Target, an SRPBCC domain-containing protein from Glomerellales: MGVAITQTASIEIQASPETVRSIFLDFARYDQWQDVFDIQPATTGQSPVDLKKGDNLRVNMQGFTFRPHVEANAPDVFTWVGSIPPLLWGTHHFLFTPSTETPGGTTFVQREDFEGLLAVPFWPWRHSFKPSEPWARFNAGLKREAERVSGRG

Starting design, a 70-residue minibinder: SEFESEEELQAYVASLLAILEVAFEILKEYYEGKIEEAEDEEDREELAEEYEEDHAILVMFRNDPLELGQ

Modelled complex:
């Protein structure tokens, strides 16, 4: 078991968790509102809402491709696990939490937990990688799109 | 700040590069083993693509410490 390092980015969205999740799962429209992630089910034609634990994805983030598997797909969370085996594992959560600060809204959180041999040395690579900054850009895009759809933007 | 001196930074960079040198070898051996055990050519081609994708990420990691050491 390697050392766990956690990174997070969150944003308040004036749209329901159901709305935010539906926009998040509409991977085919991603290029209409953000440029950080390209996410596709590995199985051609599979609907993202039907993704289950163990299903594979193909993800490109800022020019780097990896092939995580789905760990959870529920009303409050979408989780994948990516890896560079046997060196590094990352568990990435997208949380659609009812907001306590924004009535009727969502506290949207990206969180990743890193494990493995490279997890401790990985910290300096965050500068080139800078996952919190691209995650903040994704989150801002999701906010704009969700609020536009709900008529609150 | 993460570093108190240039000497501390250079030692840190050197240690990261040494770790990455080992990591490249481990990645190569892992995929060579997986490819040798694969049942058909489609699986071998997919594994080769995965190796290249993971290798590119390690190259990015290697380049980052080099920039810190400038």
């Amino acid at each position: 078991m390697g050392v766990a390092i956690t990174q997070t980015a969150s944003i308040e969205i004036q749209a329901s968790p159901e709305t935010v999740r539906s926009i998040f799962l509409d991977f085919a429209r991603y290029d209409q509102w953000q440029d950080v992630f390209d996410i596709q089910p590995a199985t051609t034609g599979q609907s993202p809402v039907d993704l289950k634990k163990g299903d594979n994805l193909r993800v490109n983030m800022q020019g780097f491709t990896f092939r995580p598997h789905v760990e959870a797909n529920a009303p409050d969370v979408f989780t994948w696990v990516g890896s560079i085996p046997p060196l590094l594992w990352g568990t990435h959560h997208f949380l659609f939490t009812p907001s306590t600060e924004t009535p009727g809204g969502t506290t949207f959180v990206q969180r990743e937990d890193f494990e493995g041999l490279l997890a401790v040395p990985f910290w300096p690579w965050r500068h080139s990688f800078k996952p919190s900054e691209p995650w903040a850009r994704f989150n801002a895009g999701l906010k704009r799109e969700a609020e536009r759809v709900s008529g609150r933007g | 700040s993460e570093f108190e001196s240039e000497e501390e930074l250079q030692a840190y960079v050197a240690s990261l590069l040494a770790i990455l040198e080992v990591a490249f070898e481990i990645l190569k051996e892992y995929y060579e083993g997986k490819i040798e055990e694969a049942e058909d050519e489609e699986d071998r081609e997919e594994l080769a693509e995965e190796y290249e994708e993971d290798h590119a990420i390690l190259v990015m990691f290697r380049n980052d410490p080099l920039e810190l050491g400038q």

The binder began with two helices laid across a largely hydrophobic site. Helix 1 covered the target's Pro85, Pro86, Leu87, Leu118 and Pro121. Helix 2 ran from the target's Arg67, which paired with binder glutamates, past target Phe64 and Ile84 to an aromatic patch made of Phe122, Trp125 and Phe129. Nothing here was measured; the structures and their effects on binding are all computed predictions.

## Variant 1: E2D+P65V

Variant E2D+P65V was predicted to enhance affinity and became the running best. Binder position 2, in a loop, made no lasting contact as either acid. In helix 2, Pro65 had only grazed the target's Trp125, whereas Val65 packed against it, and binder Glu50 gained a salt bridge to target Arg67. Better packing and the removal of a helical proline make P65V the likelier cause, though it was not tested alone.

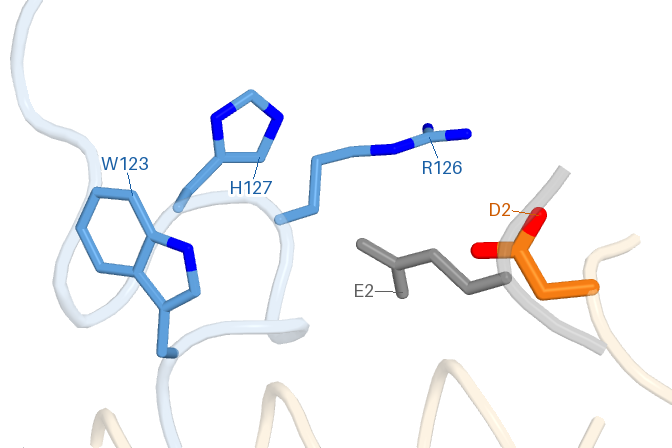
E2D, with the old side chain in gray, the new one in orange, and target Trp123, Arg126 and His127 in blue. In every panel, a dashed line is a polar contact in that particular model; a bond that most other predictions lack is treated as absent in the text.

## Variant 2: Y12V+L16V+L58Y+M60Y

The binder with Y12V+L16V+L58Y+M60Y was predicted to underperform the running best badly. In helix 1, Val12 could not make Tyr12's hydrogen bond to the backbone of target Pro121, and Val16 no longer reached target Trp125. In helix 2, Tyr58 added a contact with target Ile84, while Tyr60 left target Phe64 for Met61 and Phe114. The pose shifted, taking binder Ala23 off target Leu87 and Leu118. Shrinking one helix's side chains while enlarging the other's may have unseated the pair.

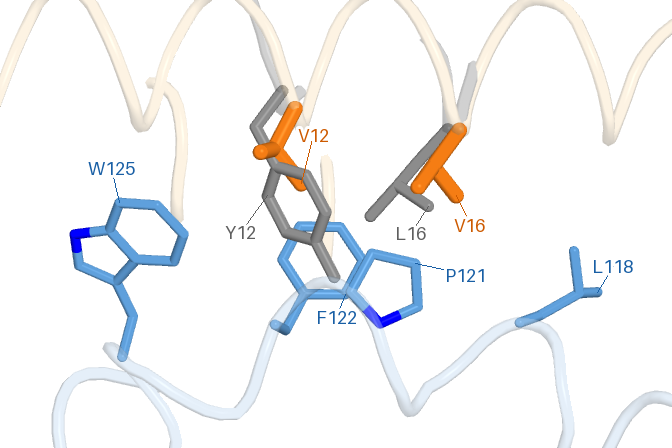
Y12V and L16V with target Pro121, Phe122 and Trp125, the old binder superposed on the new pose.

## Variant 3: F61N

Modelled in complex with the target, the F61N variant appeared a far weaker binder. Phe61, in helix 2, had nestled among the target's Ile84, Leu88, Leu118 and Phe129. Asn61 held none of them, and binder Leu58 came off target Leu87. A small polar amide presumably left this greasy pocket unfilled.

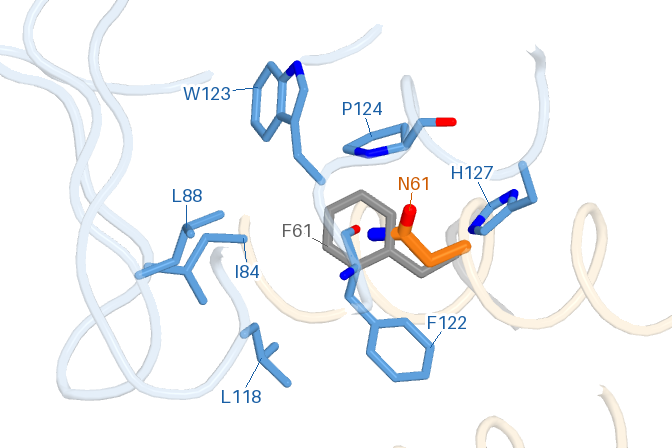
F61N with target Ile84, Leu88, Leu118 and Phe122.

## Variant 4: E50L+E53K

The prediction for E50L+E53K placed it far below the running best. Both helix 2 glutamates had formed salt bridges with target Arg67, and Glu53 also paired with target Arg58. Leu50 hardly reached Arg67, and Lys53 set a positive charge beside it. Trading attraction for repulsion probably hurt, although the mutations cannot be weighed separately.

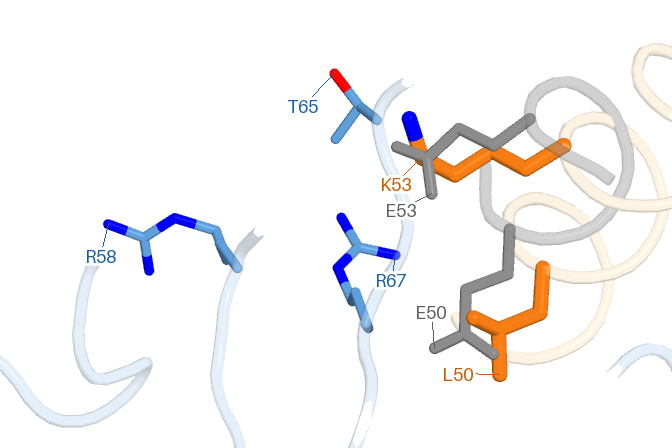
E53K and E50L with target Arg58, Thr65 and Arg67.

## Variant 5: Y12F+D54E+I57L+D64P

Swapped into the running best, Y12F+D54E+I57L+D64P severely impaired predicted binding. The binder could not be placed reliably, so its new contacts are unknown. Phe12 lacked the hydroxyl for bonding to target Pro121, positions 54 and 57 had both rested on target Ile84, and Pro64 could have distorted helix 2. Any of these might have contributed.

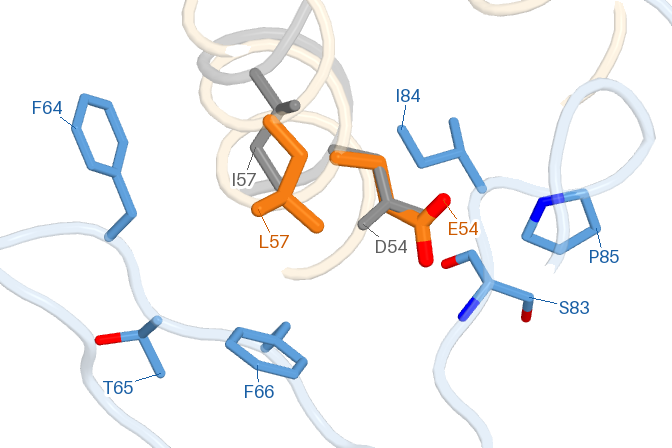
I57L and D54E with target Phe64, Ser83 and Ile84.

## Variant 6: F61M

F61M brought essentially no predicted change from the running best and was not kept. Met61 retained the target's Leu118 and Phe129, giving up Ile84 and Leu88 but reaching Phe122. Set beside the asparagine result, this suggests that the pocket needed hydrophobic bulk but could do without a ring.

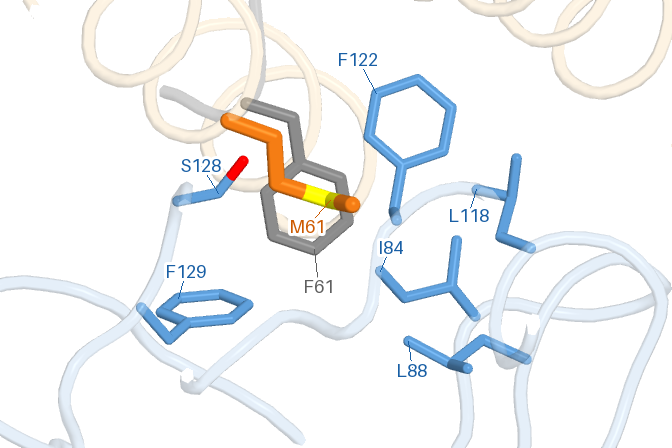
F61M with target Leu88, Leu118, Phe122 and Phe129.

## Variant 7: E53D

Variant E53D was predicted to roughly preserve affinity, and the running best stood. The shorter acid kept target Thr65 and Arg67 but lost Arg58, while binder Glu46 and Glu50 lost their bridges to Arg67. Apparently the full set of salt bridges was unnecessary while this stretch stayed acidic.

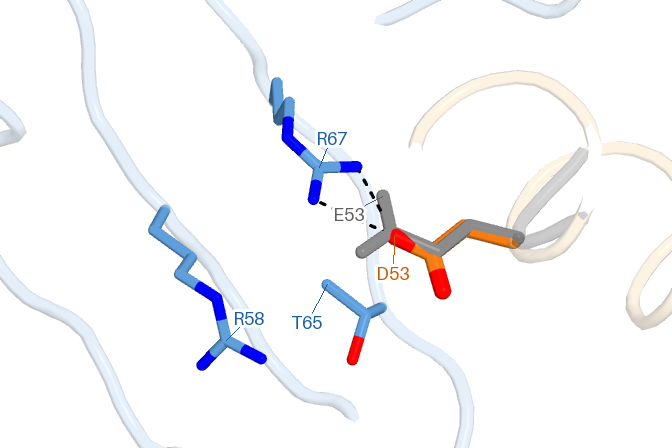
E53D with target Arg58, Thr65 and Arg67.

## Variant 8: L16Y+Y30T+E49D+V65M

The binder with L16Y+Y30T+E49D+V65M roughly matched the running best in the prediction and was set aside. Tyr16 held the target's Pro121 and Phe122 but not Trp125, and Met65 moved from target Trp125 to Pro124. The shorter Thr30 now only brushed target Pro85 and Pro86, and Asp49 lost the salt bridge to target Arg67. The contacts do not explain why these losses cost so little.

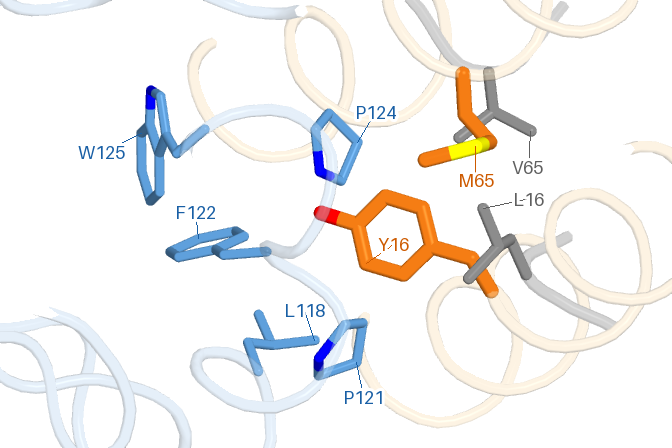
L16Y and V65M with target Pro121, Phe122, Pro124 and Trp125.

## Variant 9: E46D+D64N

Modelled with the target, E46D+D64N seemed no different as a binder and was not carried forward. Asp46 lost the salt bridge that Glu46 had made with target Arg67. Further along helix 2, Asn64 settled against target Ser128, which Asp64 had merely skimmed. Either both effects were small or they cancelled.

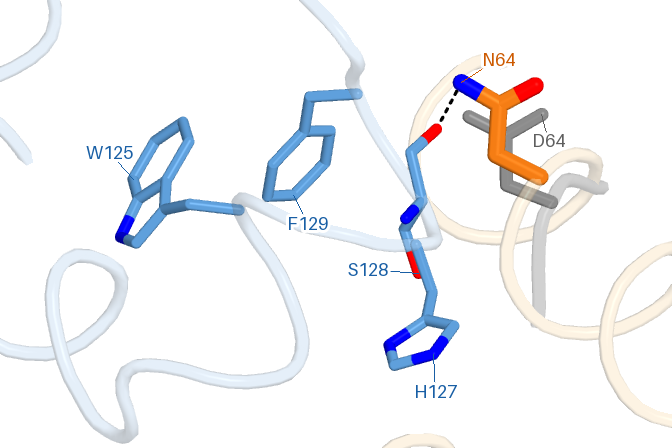
D64N with target Trp125, Ser128 and Phe129.

## Variant 10: D54Q+M60V+F61W+D64L

The calculation put D54Q+M60V+F61W+D64L far below the running best, and no dependable binding geometry emerged. Previously Asp54 had lain on target Ile84, Met60 on target Phe64 and Phe61 in the hydrophobic pocket, with Asp64 at the edge of the interface. Tryptophan may have been too large, or valine a poor helix former, but the blame cannot be assigned.

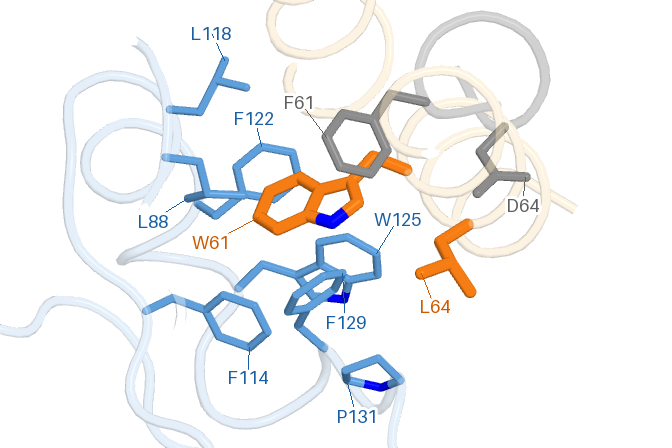
F61W and D64L with target Leu88, Leu118, Trp125 and Phe129.

## Variant 11: D54E+F61M

Introduced into the running best, D54E+F61M impaired predicted binding. Glu54 lay on target Ile84 as Asp54 had, while Met61 touched target Leu118 and Phe122 but missed Phe129. Since F61M alone was neutral, D54E looks responsible, at least alongside methionine. The longer acid may have pushed its charge against a nonpolar surface.

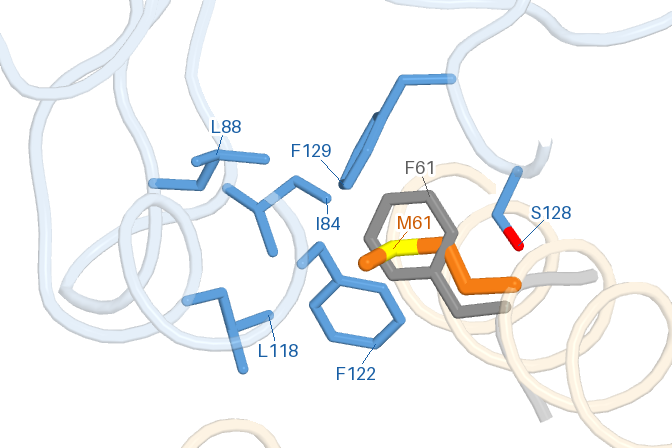
F61M with target Ile84, Leu118, Phe122 and Phe129.

## Variant 12: L20V+F61L+D64N+V65D

L20V+F61L+D64N+V65D was a predicted regression from the running best. Val20, in helix 1, lost Leu20's contact with target Phe122, and Leu61 lay against target Trp125 instead of in the pocket. Asn64 sat loosely by target Ser128 and Phe129, and Asp65 scarcely met Trp125, where valine had packed. The cumulative loss of hydrophobic contact is a plausible cause.

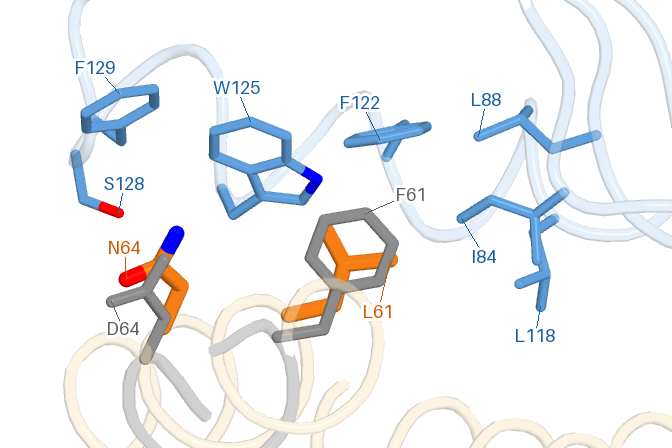
F61L and D64N with target Leu118, Trp125, Ser128 and Phe129.

## Variant 13: L20R

Variant L20R was predicted to lower affinity sharply. Arg20 still lay against target Phe122, as the leucine had, but binder Leu58 lost target Leu87. That change seems small for so large an effect, and the cost of partly burying a charge may account for the rest.

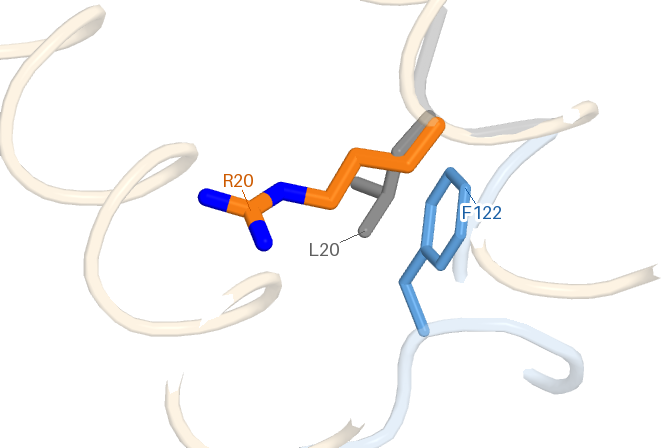
L20R with target Phe122.

## Variant 14: E46Q+E53M+M60F+L68V

The binder with E46Q+E53M+M60F+L68V was predicted to underperform the running best. Phe60 stayed on target Phe64, and Val68 reached target Trp125 and Phe129, which Leu68 had not. However, Gln46 disengaged, Met53 merely leaned on target Arg67, and binder Glu49 and Glu50 also lost their bridges to it. The added packing apparently did not repay stripping that arginine of its acidic partners.

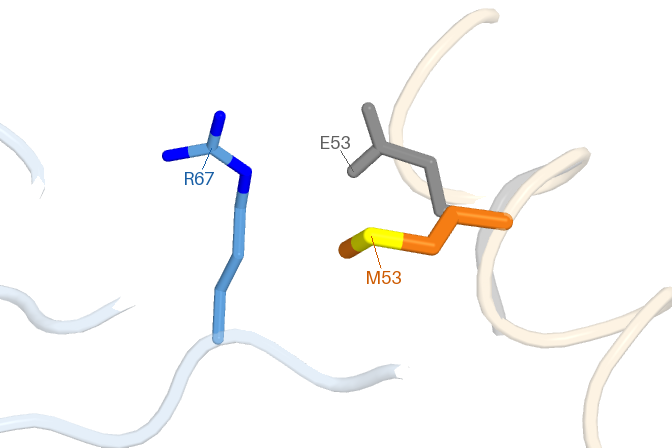
E53M with target Arg67, the old binder superposed on the new pose.

## Variant 15: L16K+L20F

In the modelled complex, L16K+L20F looked like a weaker binder. Leu16 had spanned the target's Pro121, Phe122 and Trp125, whereas Lys16 only grazed Pro121. Phe20 kept target Phe122, and binder Leu58 lost target Leu87. A lysine facing this nonpolar loop is the more obvious suspect, though it was not isolated.

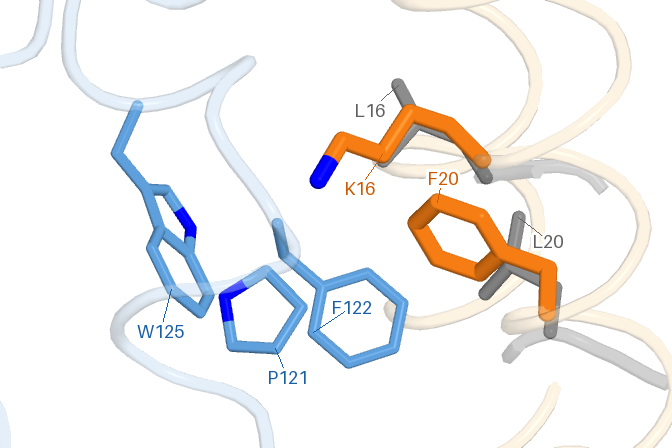
L16K and L20F with target Pro121, Phe122 and Trp125.

## Variant 16: L16T+A23L+I26A+E50L

The prediction placed L16T+A23L+I26A+E50L far below the running best, with no trustworthy docking. Ala23 had fitted against target Leu87 and Leu118, where leucine might crowd. Thr16 and Ala26 removed hydrophobic bulk facing target Pro121 and Pro86 respectively, and Leu50 removed an acid paired with target Arg67. Which mattered most is unresolved.

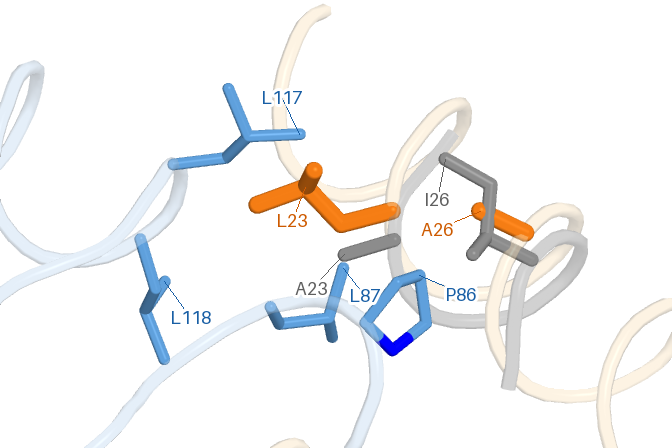
A23L and I26A with target Pro86, Leu87 and Leu118.

## Variant 17: Y31V

Swapped into the running best, Y31V boosted predicted binding and was carried forward. Tyr31, in helix 1, had made only glancing contact with target Pro85, and Val31 made no persistent contact at all. The gain belongs to this single mutation, but the contacts do not explain it.

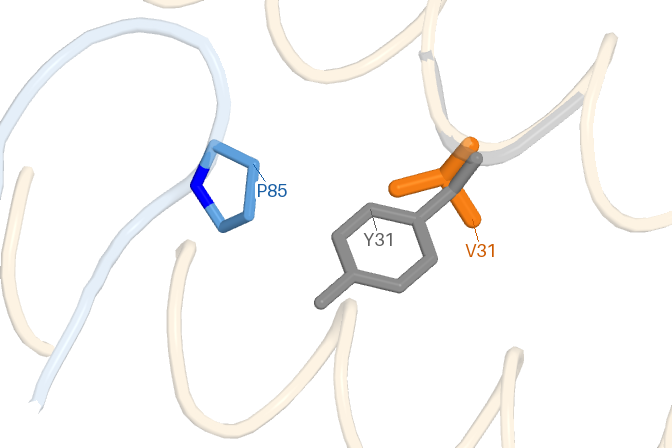
Y31V with target Pro85.

## Variant 18: E53Y+D54Q+F61M+D64N

E53Y+D54Q+F61M+D64N was a predicted improvement on the running best and replaced it. Tyr53 exchanged salt bridges to target Arg58 and Arg67 for aromatic packing on target Phe64 and Phe66, while binder Ile57 and Met60 left Phe64. Gln54 kept target Ile84, added Pro85 and hydrogen-bonded to the backbone of target Ser83. Met61 added target Phe122 and Phe129 to the Leu88 and Leu118 contacts that Phe61 then had. Asn64 stayed on Phe129 and bonded to the backbone of target Lys130, and binder Phe3 and Leu9 closed on target Trp125.

Amides, unlike carboxylates, can donate hydrogen bonds and are easier to bury, which may have helped. Still, D54Q, F61M and D64N had each appeared in neutral or poorer variants, so the credit stays with the combination.

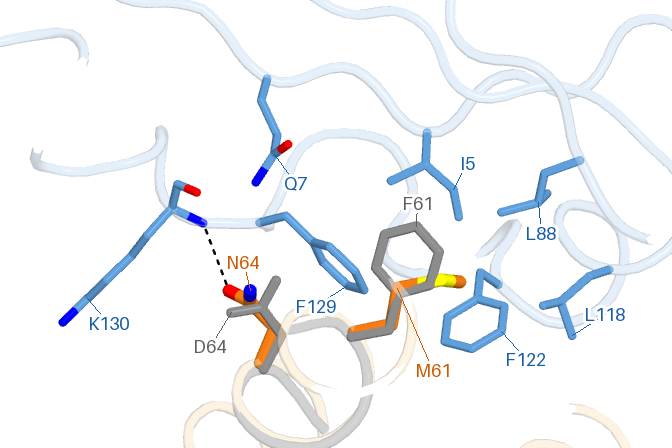
F61M and D64N with target Leu88, Phe122, Phe129 and Lys130, the old binder superposed on the new pose.

## Variant 19: V65E

Variant V65E was predicted to lower affinity drastically. Val65 had packed against target Phe122 and Trp125, and with glutamate there the binder found no convincing position. A carboxylate is probably ill suited to these rings, which agrees with the poorer showing of the variant containing V65D.

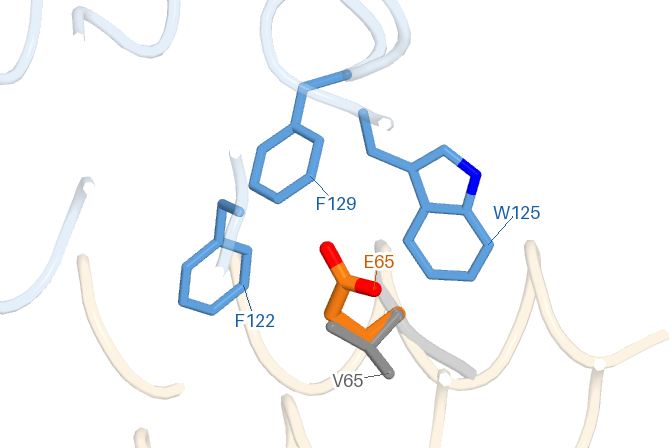
V65E with target Phe122, Trp125 and Phe129, the variant superposed on the earlier design's pose.

## The resulting design

The best design overall was variant 18, which carried E2D+Y31V+E53Y+D54Q+F61M+D64N+P65V and was predicted to bind far better than the start.

Final sequence: SDFESEEELQAYVASLLAILEVAFEILKEYVEGKIEEAEDEEDREELAEEYEYQHAILVMMRNNVLELGQ

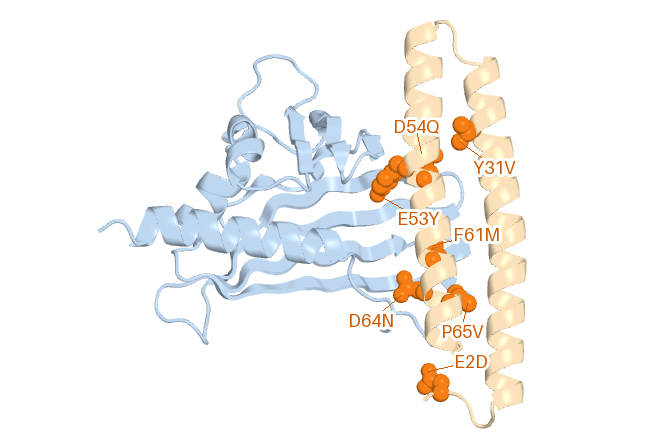
The final complex, with the target in pale blue, the binder in pale orange and the side chains that differ from the start as orange spheres.

The predictions favor a continuous hydrophobic face across both helices. The clearest evidence is for phenylalanine or methionine at binder position 61, in the pocket around target Leu118, for leucine at 20 against target Phe122, and for a nonpolar residue such as valine at 65 against target Trp125. Binder Tyr12, Leu16, Ala23 and Ile26 cover the target's proline-containing loops and neighboring leucines, and look worth keeping, although they were changed only in groups and tyrosine was tolerated at 16. Just off the interface, valine is preferred to tyrosine at 31.

Around that face, the predictions favor keeping acids near target Arg67, supplied in the best design by binder Glu46, Glu49 and Glu50, though individual salt bridges could be spared. They also favor, together with Met61, the combination of an aromatic residue at 53 and backbone-binding amides at 54 and 64. They argue against arginine at 20, glutamate at 65 and a small polar residue at 61, and less certainly against glutamate at 54 and lysine at 16 or 53.